The chemical problem at this site was to cover a largely nonpolar, mostly helical surface while accommodating the polar side chains scattered through it. The target was a GP-PDE domain-containing protein from Alistipes, and the binder was a nanobody. All structures and binding effects described here were computed, and none has been tested by experiment.

Target sequence: MEYIAFDYTTCKRIVNALPGAMVQYLNGDLAPAAVRQDGIGGIDYRFSAYSGNPGWVKEAHVNGMVTNVWTVDTVQDMMTCIAWGMDFITTNNPETLKELLTRTFVSAN

Starting nanobody: QVQLVESGGGLVQAGGSLRLSCAASGSISSIILMGWYRQAPGKQRELVAAITNTGLIWYADSVKGRFTLSRDNAKNTVYLQMNSLKPEDTAVYYCNVYRYGNYWGQGTQVTVSS

Here is the predicted structure of the unmutated complex.
Amino acid sequence: MEYIAFDYTTCKRIVNALPGAMVQYLNGDLAPAAVRQDGIGGIDYRFSAYSGNPGWVKEAHVNGMVTNVWTVDTVQDMMTCIAWGMDFITTNNPETLKELLTRTFVSAN
Amino acid sequence: QVQLVESGGGLVQAGGSLRLSCAASGSISSIILMGWYRQAPGKQRELVAAITNTGLIWYADSVKGRFTLSRDNAKNTVYLQMNSLKPEDTAVYYCNVYRYGNYWGQGTQVTVSS
């Protein structure tokens, strides 16, 4: 069962009451390491939180956290999230994202 | 600060070819994405082709099979080979780099005459 909340206190209550539950914090105002210190295993932030904090996806992964981003609708932003290594991308354009993930890669010298 | 140097635009007859290049310099560590947009008069700027630092590449449907994007990582340079050009490809082409936000070249005019 996965739980998401904008309210940080609610996230902390859930992880304390249900050890091992996947909880993702939504509000985007805390660095991943701080969120992990309170036992919360994921973040589900708006795109601008990640673009304003370029190291946060890597920081989350180093701390063993799951990452989700919303709402990502342009090809440029989708490609950026994929390049960051985002685990989940929330979008209104899932067919565009699927097509992007199936395209041929070209390596340059 | 990222500086972009574009070249390769010009005038060509329909069916012809052009090759655009864009070299990035300055604070170029951690560039996420490089590519090309274009803007025709009275239209919105549109993404033409892009490549990520992980090798993911995308082309707009209107240019698939005619345009080829490639990157020289050692030079932080992308190339757009434009074949089978059509009058509809006439636009100002802008190099774009995403690092901590978007950086744009000054643009290069591509004009395809019928």

Numbering runs sequentially along each chain, without an antibody scheme. In the starting model, the binder's Leu33, Ala50, Thr52, Leu56 and Trp58 gathered around target Met79, while its Tyr37 and Asn102 hydrogen-bonded to target Gln76. From CDR3, Tyr98 lay against target Thr80 and Tyr100 against target Pro54. Each variant was compared with the parent sequence, meaning the best design up to that point.

L56I/Y100L scored below the parent sequence. In CDR2, Leu56 had nestled among target Met79, Ile82, Leu100 and Phe105, whereas isoleucine met only target Thr104. In CDR3, leucine kept the contact with target Pro54. Earlier branching at position 56 may have spoiled the fit, although the edits were not separated.

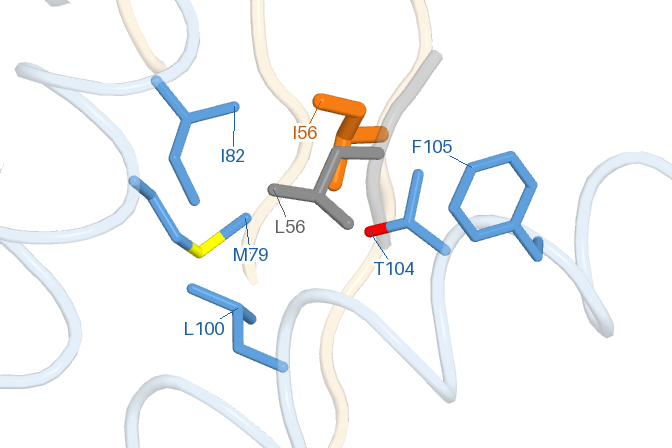
L56I with target Met79, Ile82, Leu100, Thr104 and Phe105; in close-ups the old side chain is gray, the new one orange and the target's residues blue. Each close-up shows one of several predicted models, with close polar atoms joined by dashes; the text goes by what most predictions agree on, which may be fewer bonds.

T54Y, in CDR2, was computed to be unfavorable. Threonine and tyrosine both rested on target Ala83, so the ring added bulk without finding another partner. The contacts offered no clearer explanation.

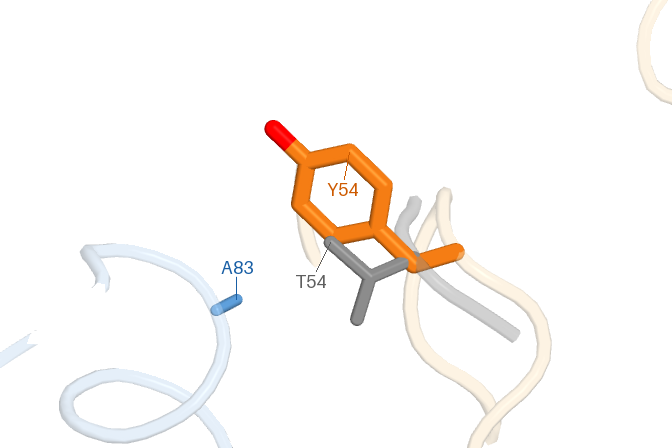
T54Y beside target Ala83.

I32F/L56M was strongly disfavored by the calculation. Ile32 of CDR1 had covered target Thr80, and Leu56 had occupied the nonpolar patch around target Ile82. Both replacements were hydrophobic but differently shaped; the complex could not be modeled reliably, leaving the cause uncertain.

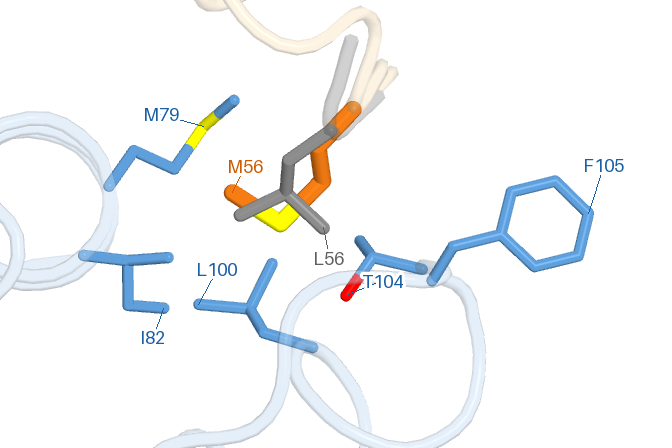
L56M with target Met79, Ile82, Leu100, Thr104 and Phe105.

Y98R scored about level with the parent sequence and was not kept. Where tyrosine had simply leaned on target Thr80, arginine packed against and hydrogen-bonded to target Gln76 and Thr80, and formed a salt bridge with target Asp77. The cost of stripping water from these polar groups may have canceled the gain.

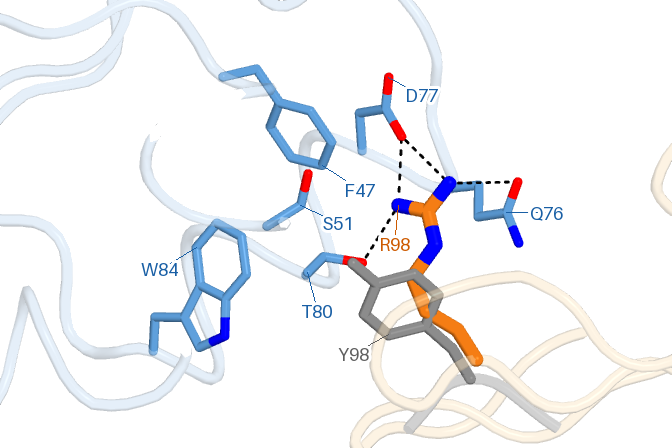
Y98R with target Phe47, Gln76, Asp77 and Thr80.

I57T/W58Y underperformed in silico. Within CDR2, Ile57 had packed against target Val106, while threonine only grazed target Met79 and Arg103. Tyrosine at 58 retained tryptophan's contacts with target Val75, Met79 and Leu100 but no longer reached Arg103. Either reduction in nonpolar surface could have been responsible.

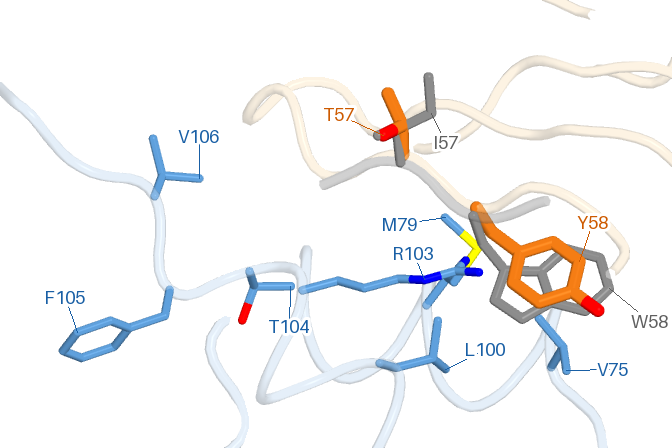
I57T/W58Y with target Val75, Met79, Leu100, Arg103 and Val106.

Y98F was computed to be roughly neutral, and the parent sequence stood. Phenylalanine remained on target Thr80 and also met target Phe47, suggesting that the tyrosine hydroxyl contributed little in this setting.

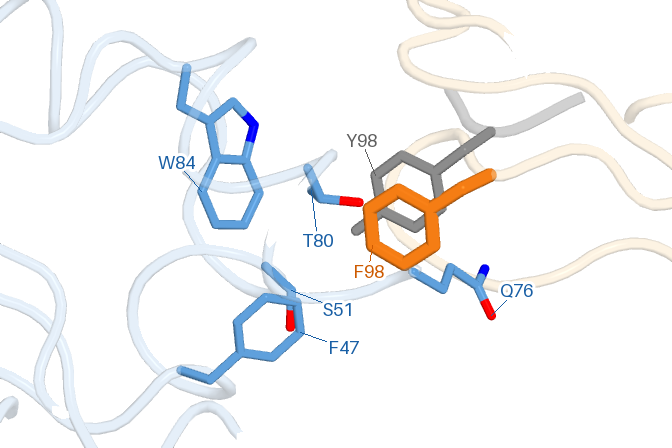
Y98F with target Phe47, Ser51, Thr80 and Trp84.

L33V, in CDR1, outperformed the parent sequence in silico and was carried forward. Leucine had contacted target Gln76 and Met79; valine contacted Met79 and Thr80. The shorter side chain perhaps let the binder settle more comfortably against this helix, even though its framework Tyr37 lost the hydrogen bond to target Gln76.

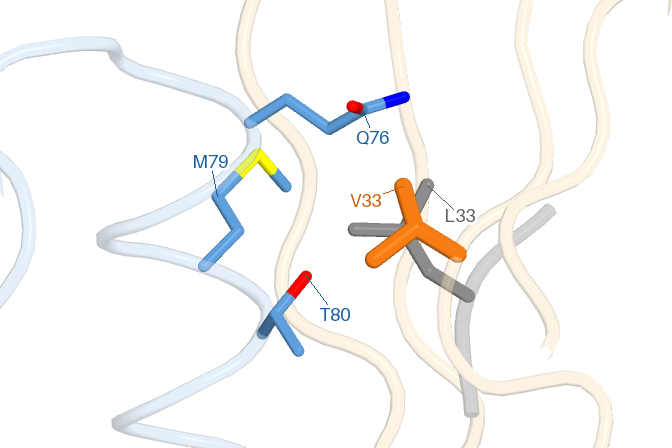
L33V with target Gln76, Met79 and Thr80.

The calculation disfavored T52L/G55F. Leucine at CDR2 position 52 kept target Ala83 but lost Met79. Binder Gly55 had made a backbone hydrogen bond with target Val106, whereas phenylalanine merely brushed target Ser107. The binder's Ile32 and Val33 also left target Thr80, and its Trp58 left Met79. New hydrogen bonds, from binder Tyr37 to target Gln76 and binder Tyr98 to target Asp77, apparently did not make up for the lost packing.

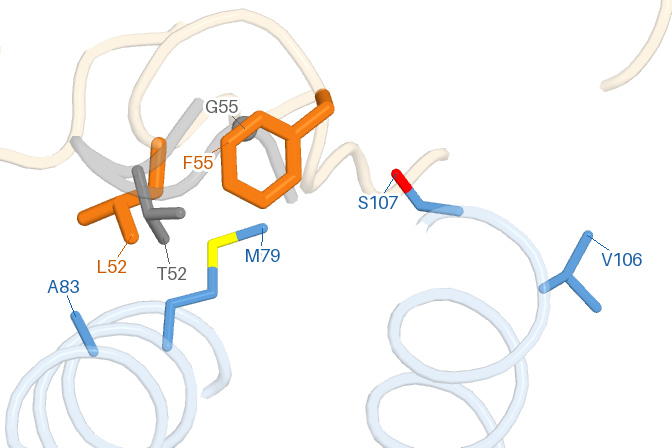
T52L/G55F with target Met79, Ala83, Val106 and Ser107.

W58Y/Y98V scored far below the parent sequence and yielded no dependable model of the complex. Trp58 had covered target Val75, Met79 and Leu100, and Tyr98 had covered target Phe47 and Thr80. Shrinking both aromatics plausibly removed too much surface, though neither could be blamed individually.

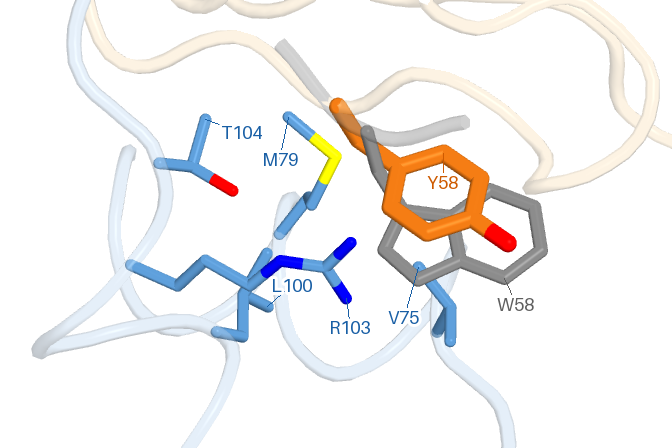
W58Y with target Val75, Met79, Leu100 and Arg103.

V33S/A50G was computed to be highly unfavorable. Val33 had touched target Met79 and Thr80, and Ala50 of CDR2 had also touched Met79. Serine and glycine would offer the methionine little nonpolar surface, but this remained an inference because the binder's placement was uncertain.

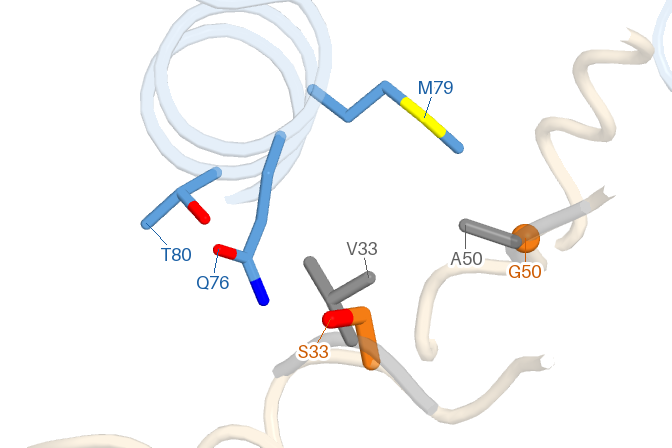
V33S/A50G with target Gln76, Met79 and Thr80.

T52V/R99S was favored by the calculation and became the parent sequence. Valine preserved threonine's contacts with target Met79 and Ala83 while exchanging a hydroxyl for a methyl, a reasonable match to those nonpolar neighbors. Neither arginine nor serine at CDR3 position 99 held a steady target contact, yet the flanking Tyr98 and Tyr100 gained hydrogen bonds to target Ser51 and Trp84, respectively. Binder Tyr37 regained its bond to target Gln76, while binder Val33 slipped off Met79. Either edit, or both, could have supplied the benefit.

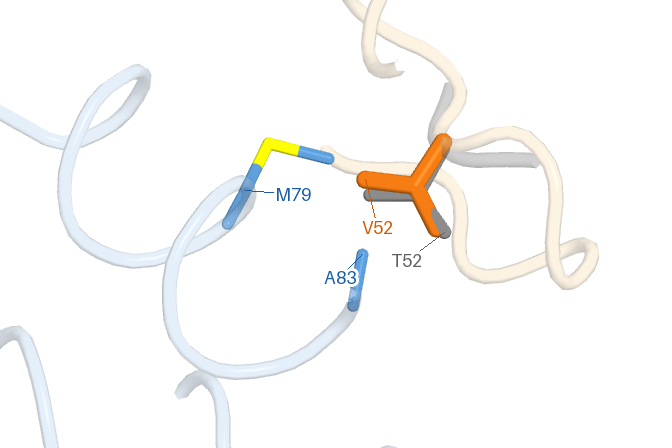
T52V with target Met79 and Ala83.

I32V/N53L underperformed badly in silico. Valine still met target Thr80, and leucine in CDR2 found no steady partner where asparagine had skimmed target Ala83. Binder Val33 recovered target Met79, but the hydrogen bonds from binder Tyr37 to target Gln76 and binder Tyr98 to target Ser51 disappeared. These indirect losses may have mattered more than the modest local changes.

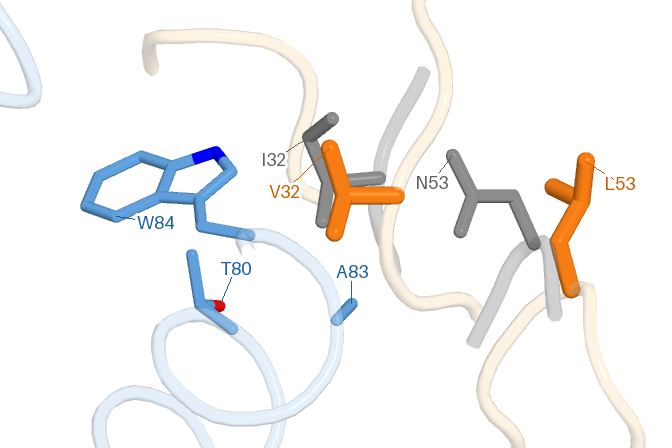
I32V/N53L with target Thr80, Ala83 and Trp84.

I51M/Y100L also scored far below the parent sequence. At CDR2 position 51, methionine was as marginal a neighbor of target Met79 as isoleucine had been. Tyr100, however, had packed against target Ser51, Pro54 and Trp84 and hydrogen-bonded to Trp84; leucine retained only Pro54. Binder Tyr98 lost target Phe47 and its bond to Ser51 as well, suggesting that the adjacent tyrosines supported each other.

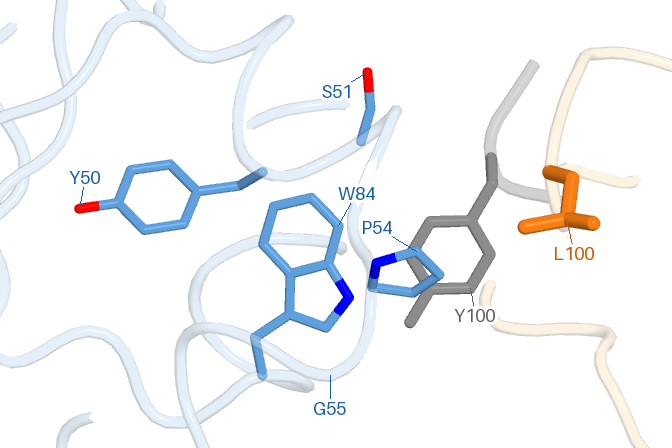
Y100L with target Ser51, Pro54 and Trp84.

For L56K/Y100W, the computed effect was strongly unfavorable, with no trustworthy binding geometry. Lysine introduced a charge where Leu56 had contacted target Met79 and Ile82. Tryptophan replaced the phenol that had bonded to target Trp84 with a larger ring system. Either change could have disrupted the fit.

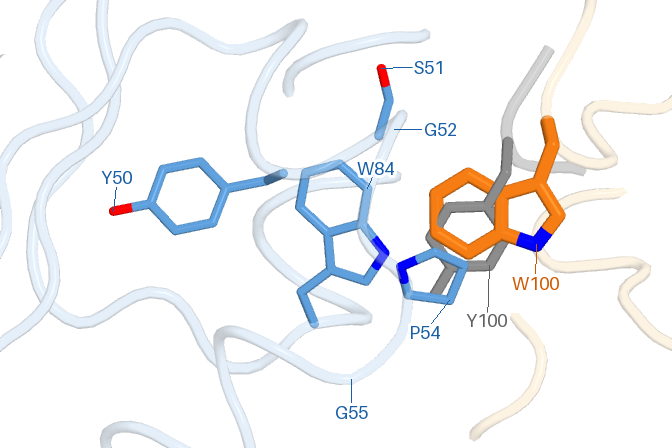
Y100W with target Ser51, Pro54 and Trp84.

I51W was heavily disfavored by the calculation. Isoleucine's glancing contact with target Met79 vanished, binder Tyr98 left target Phe47, and binder Val33 regained Met79. Such small shifts hardly explained the penalty. Position 51 usually faces into a nanobody's own core, so tryptophan may have distorted the support for CDR2.

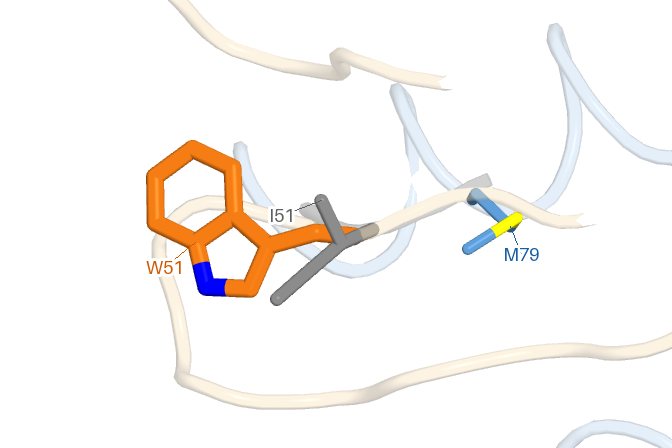
I51W near target Met79.

V52P/Y98H fell far below the parent sequence in silico. Proline kept target Met79 but lost Ala83. Histidine exchanged tyrosine's packing on target Phe47, Gln76 and Thr80, and its bond to Ser51, for a hydrogen bond to Asp77. Binder Val33 gained Met79 and a backbone bond to Gln76, while binder Ile32 lost Thr80 and binder Asn102 lost its bond to Gln76. Proline's backbone constraint and the smaller ring were both plausible causes.

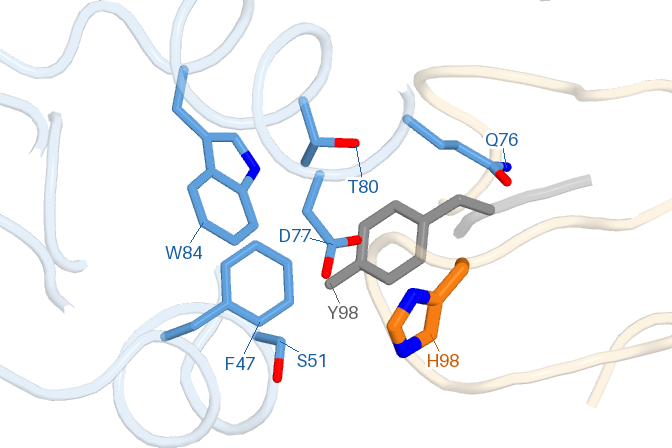
Y98H with target Phe47, Ser51, Gln76, Asp77 and Thr80.

V33I was computed to be very unfavorable. Valine had been lying against target Gln76 and Thr80, whereas isoleucine lay against Met79 and Thr80. Binder Ile32 came off Thr80, and binder Tyr98 lost target Phe47 and its bond to target Ser51. Together with the earlier preference for valine over leucine, this suggested a space too tight for an extra carbon.

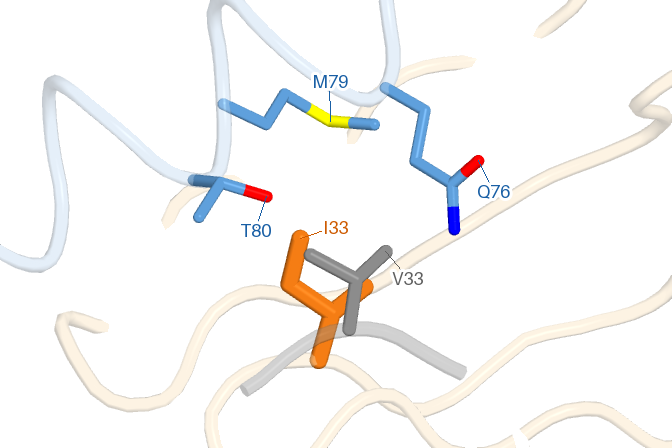
V33I with target Gln76, Met79 and Thr80.

W58Y/G101D underperformed by a wide margin in silico, and its binding arrangement was unresolved. The edits reduced the ring covering target Val75, Met79 and Leu100 and placed a charge in CDR3 where glycine had just reached target Ser51. Every variant containing W58Y had lost ground, although each carried another edit too.

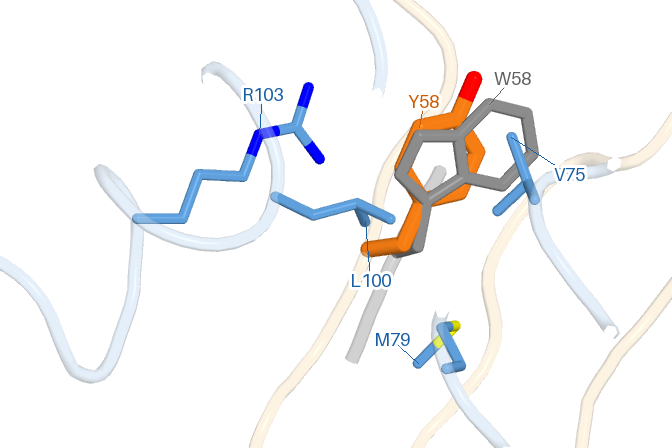
W58Y with target Val75, Met79, Leu100 and Arg103.

V52I/I57T scored above the parent sequence and was retained. Isoleucine held valine's contacts with target Met79 and Ala83, perhaps filling the space more completely. Position 57 only skirted target Met79 and Arg103, before and after. Binder Val33 regained Met79, while binder Tyr37 lost its bond to target Gln76. The contacts pointed tentatively to position 52, but neither edit was tested alone.

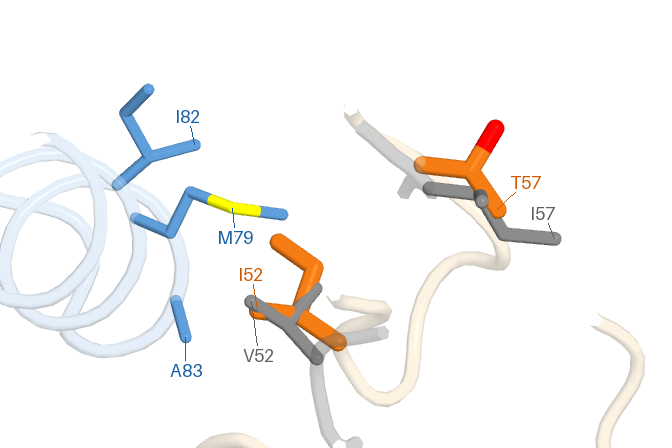
V52I/I57T with target Met79, Ile82 and Ala83.

That variant was the best overall, differing from the starting nanobody by L33V/T52I/I57T/R99S. It scored far above the start, and its interface was predicted with confidence.

Final nanobody: QVQLVESGGGLVQAGGSLRLSCAASGSISSIIVMGWYRQAPGKQRELVAAIINTGLTWYADSVKGRFTLSRDNAKNTVYLQMNSLKPEDTAVYYCNVYSYGNYWGQGTQVTVSS

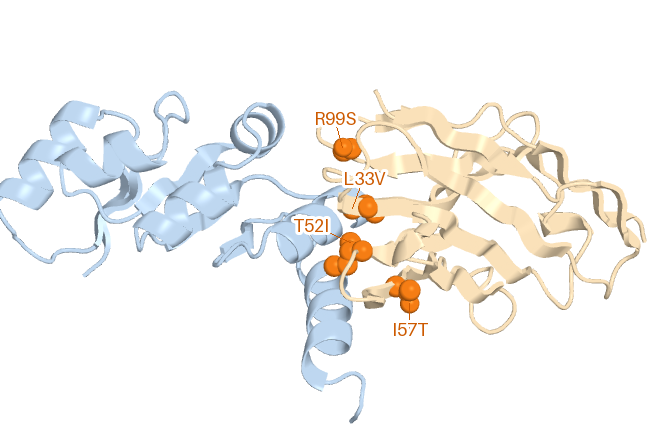
The whole final complex, with the target pale blue, the binder pale orange and the side chains that differ from the start as orange spheres.

The predictions favored a close-fitting nonpolar surface around target Met79 and Thr80, built from the binder's Ile32, Val33, Ala50 and Ile52. Valine was the preferred size at 33, and the favored variants carried a beta-branched hydrophobe at 52. Binder Leu56 covered target Ile82, and the broad ring of binder Trp58 spanned target Val75, Met79 and Leu100, with framework Leu47 also on Val75.

In CDR3, the models favored tyrosines at 98 and 100, which combined packing around target Phe47 and Pro54 with hydrogen bonds to target Ser51 and Trp84. Phenylalanine and arginine were tolerated at 98, but only in tests made before those bonds appeared. The binder's Asn96 and Asn102 supplied polar partners for target Gln76.

The clearest things to avoid, by calculation, were anything larger than valine at binder position 33, tryptophan at 51 and tyrosine at 54. Paired edits also argued, less directly, against replacing binder Leu56, Trp58 or Tyr100, or trimming positions 33 and 50 together. Added hydrogen bonds or a salt bridge did not by themselves ensure better predicted binding; the favored designs kept the target's helix snugly covered.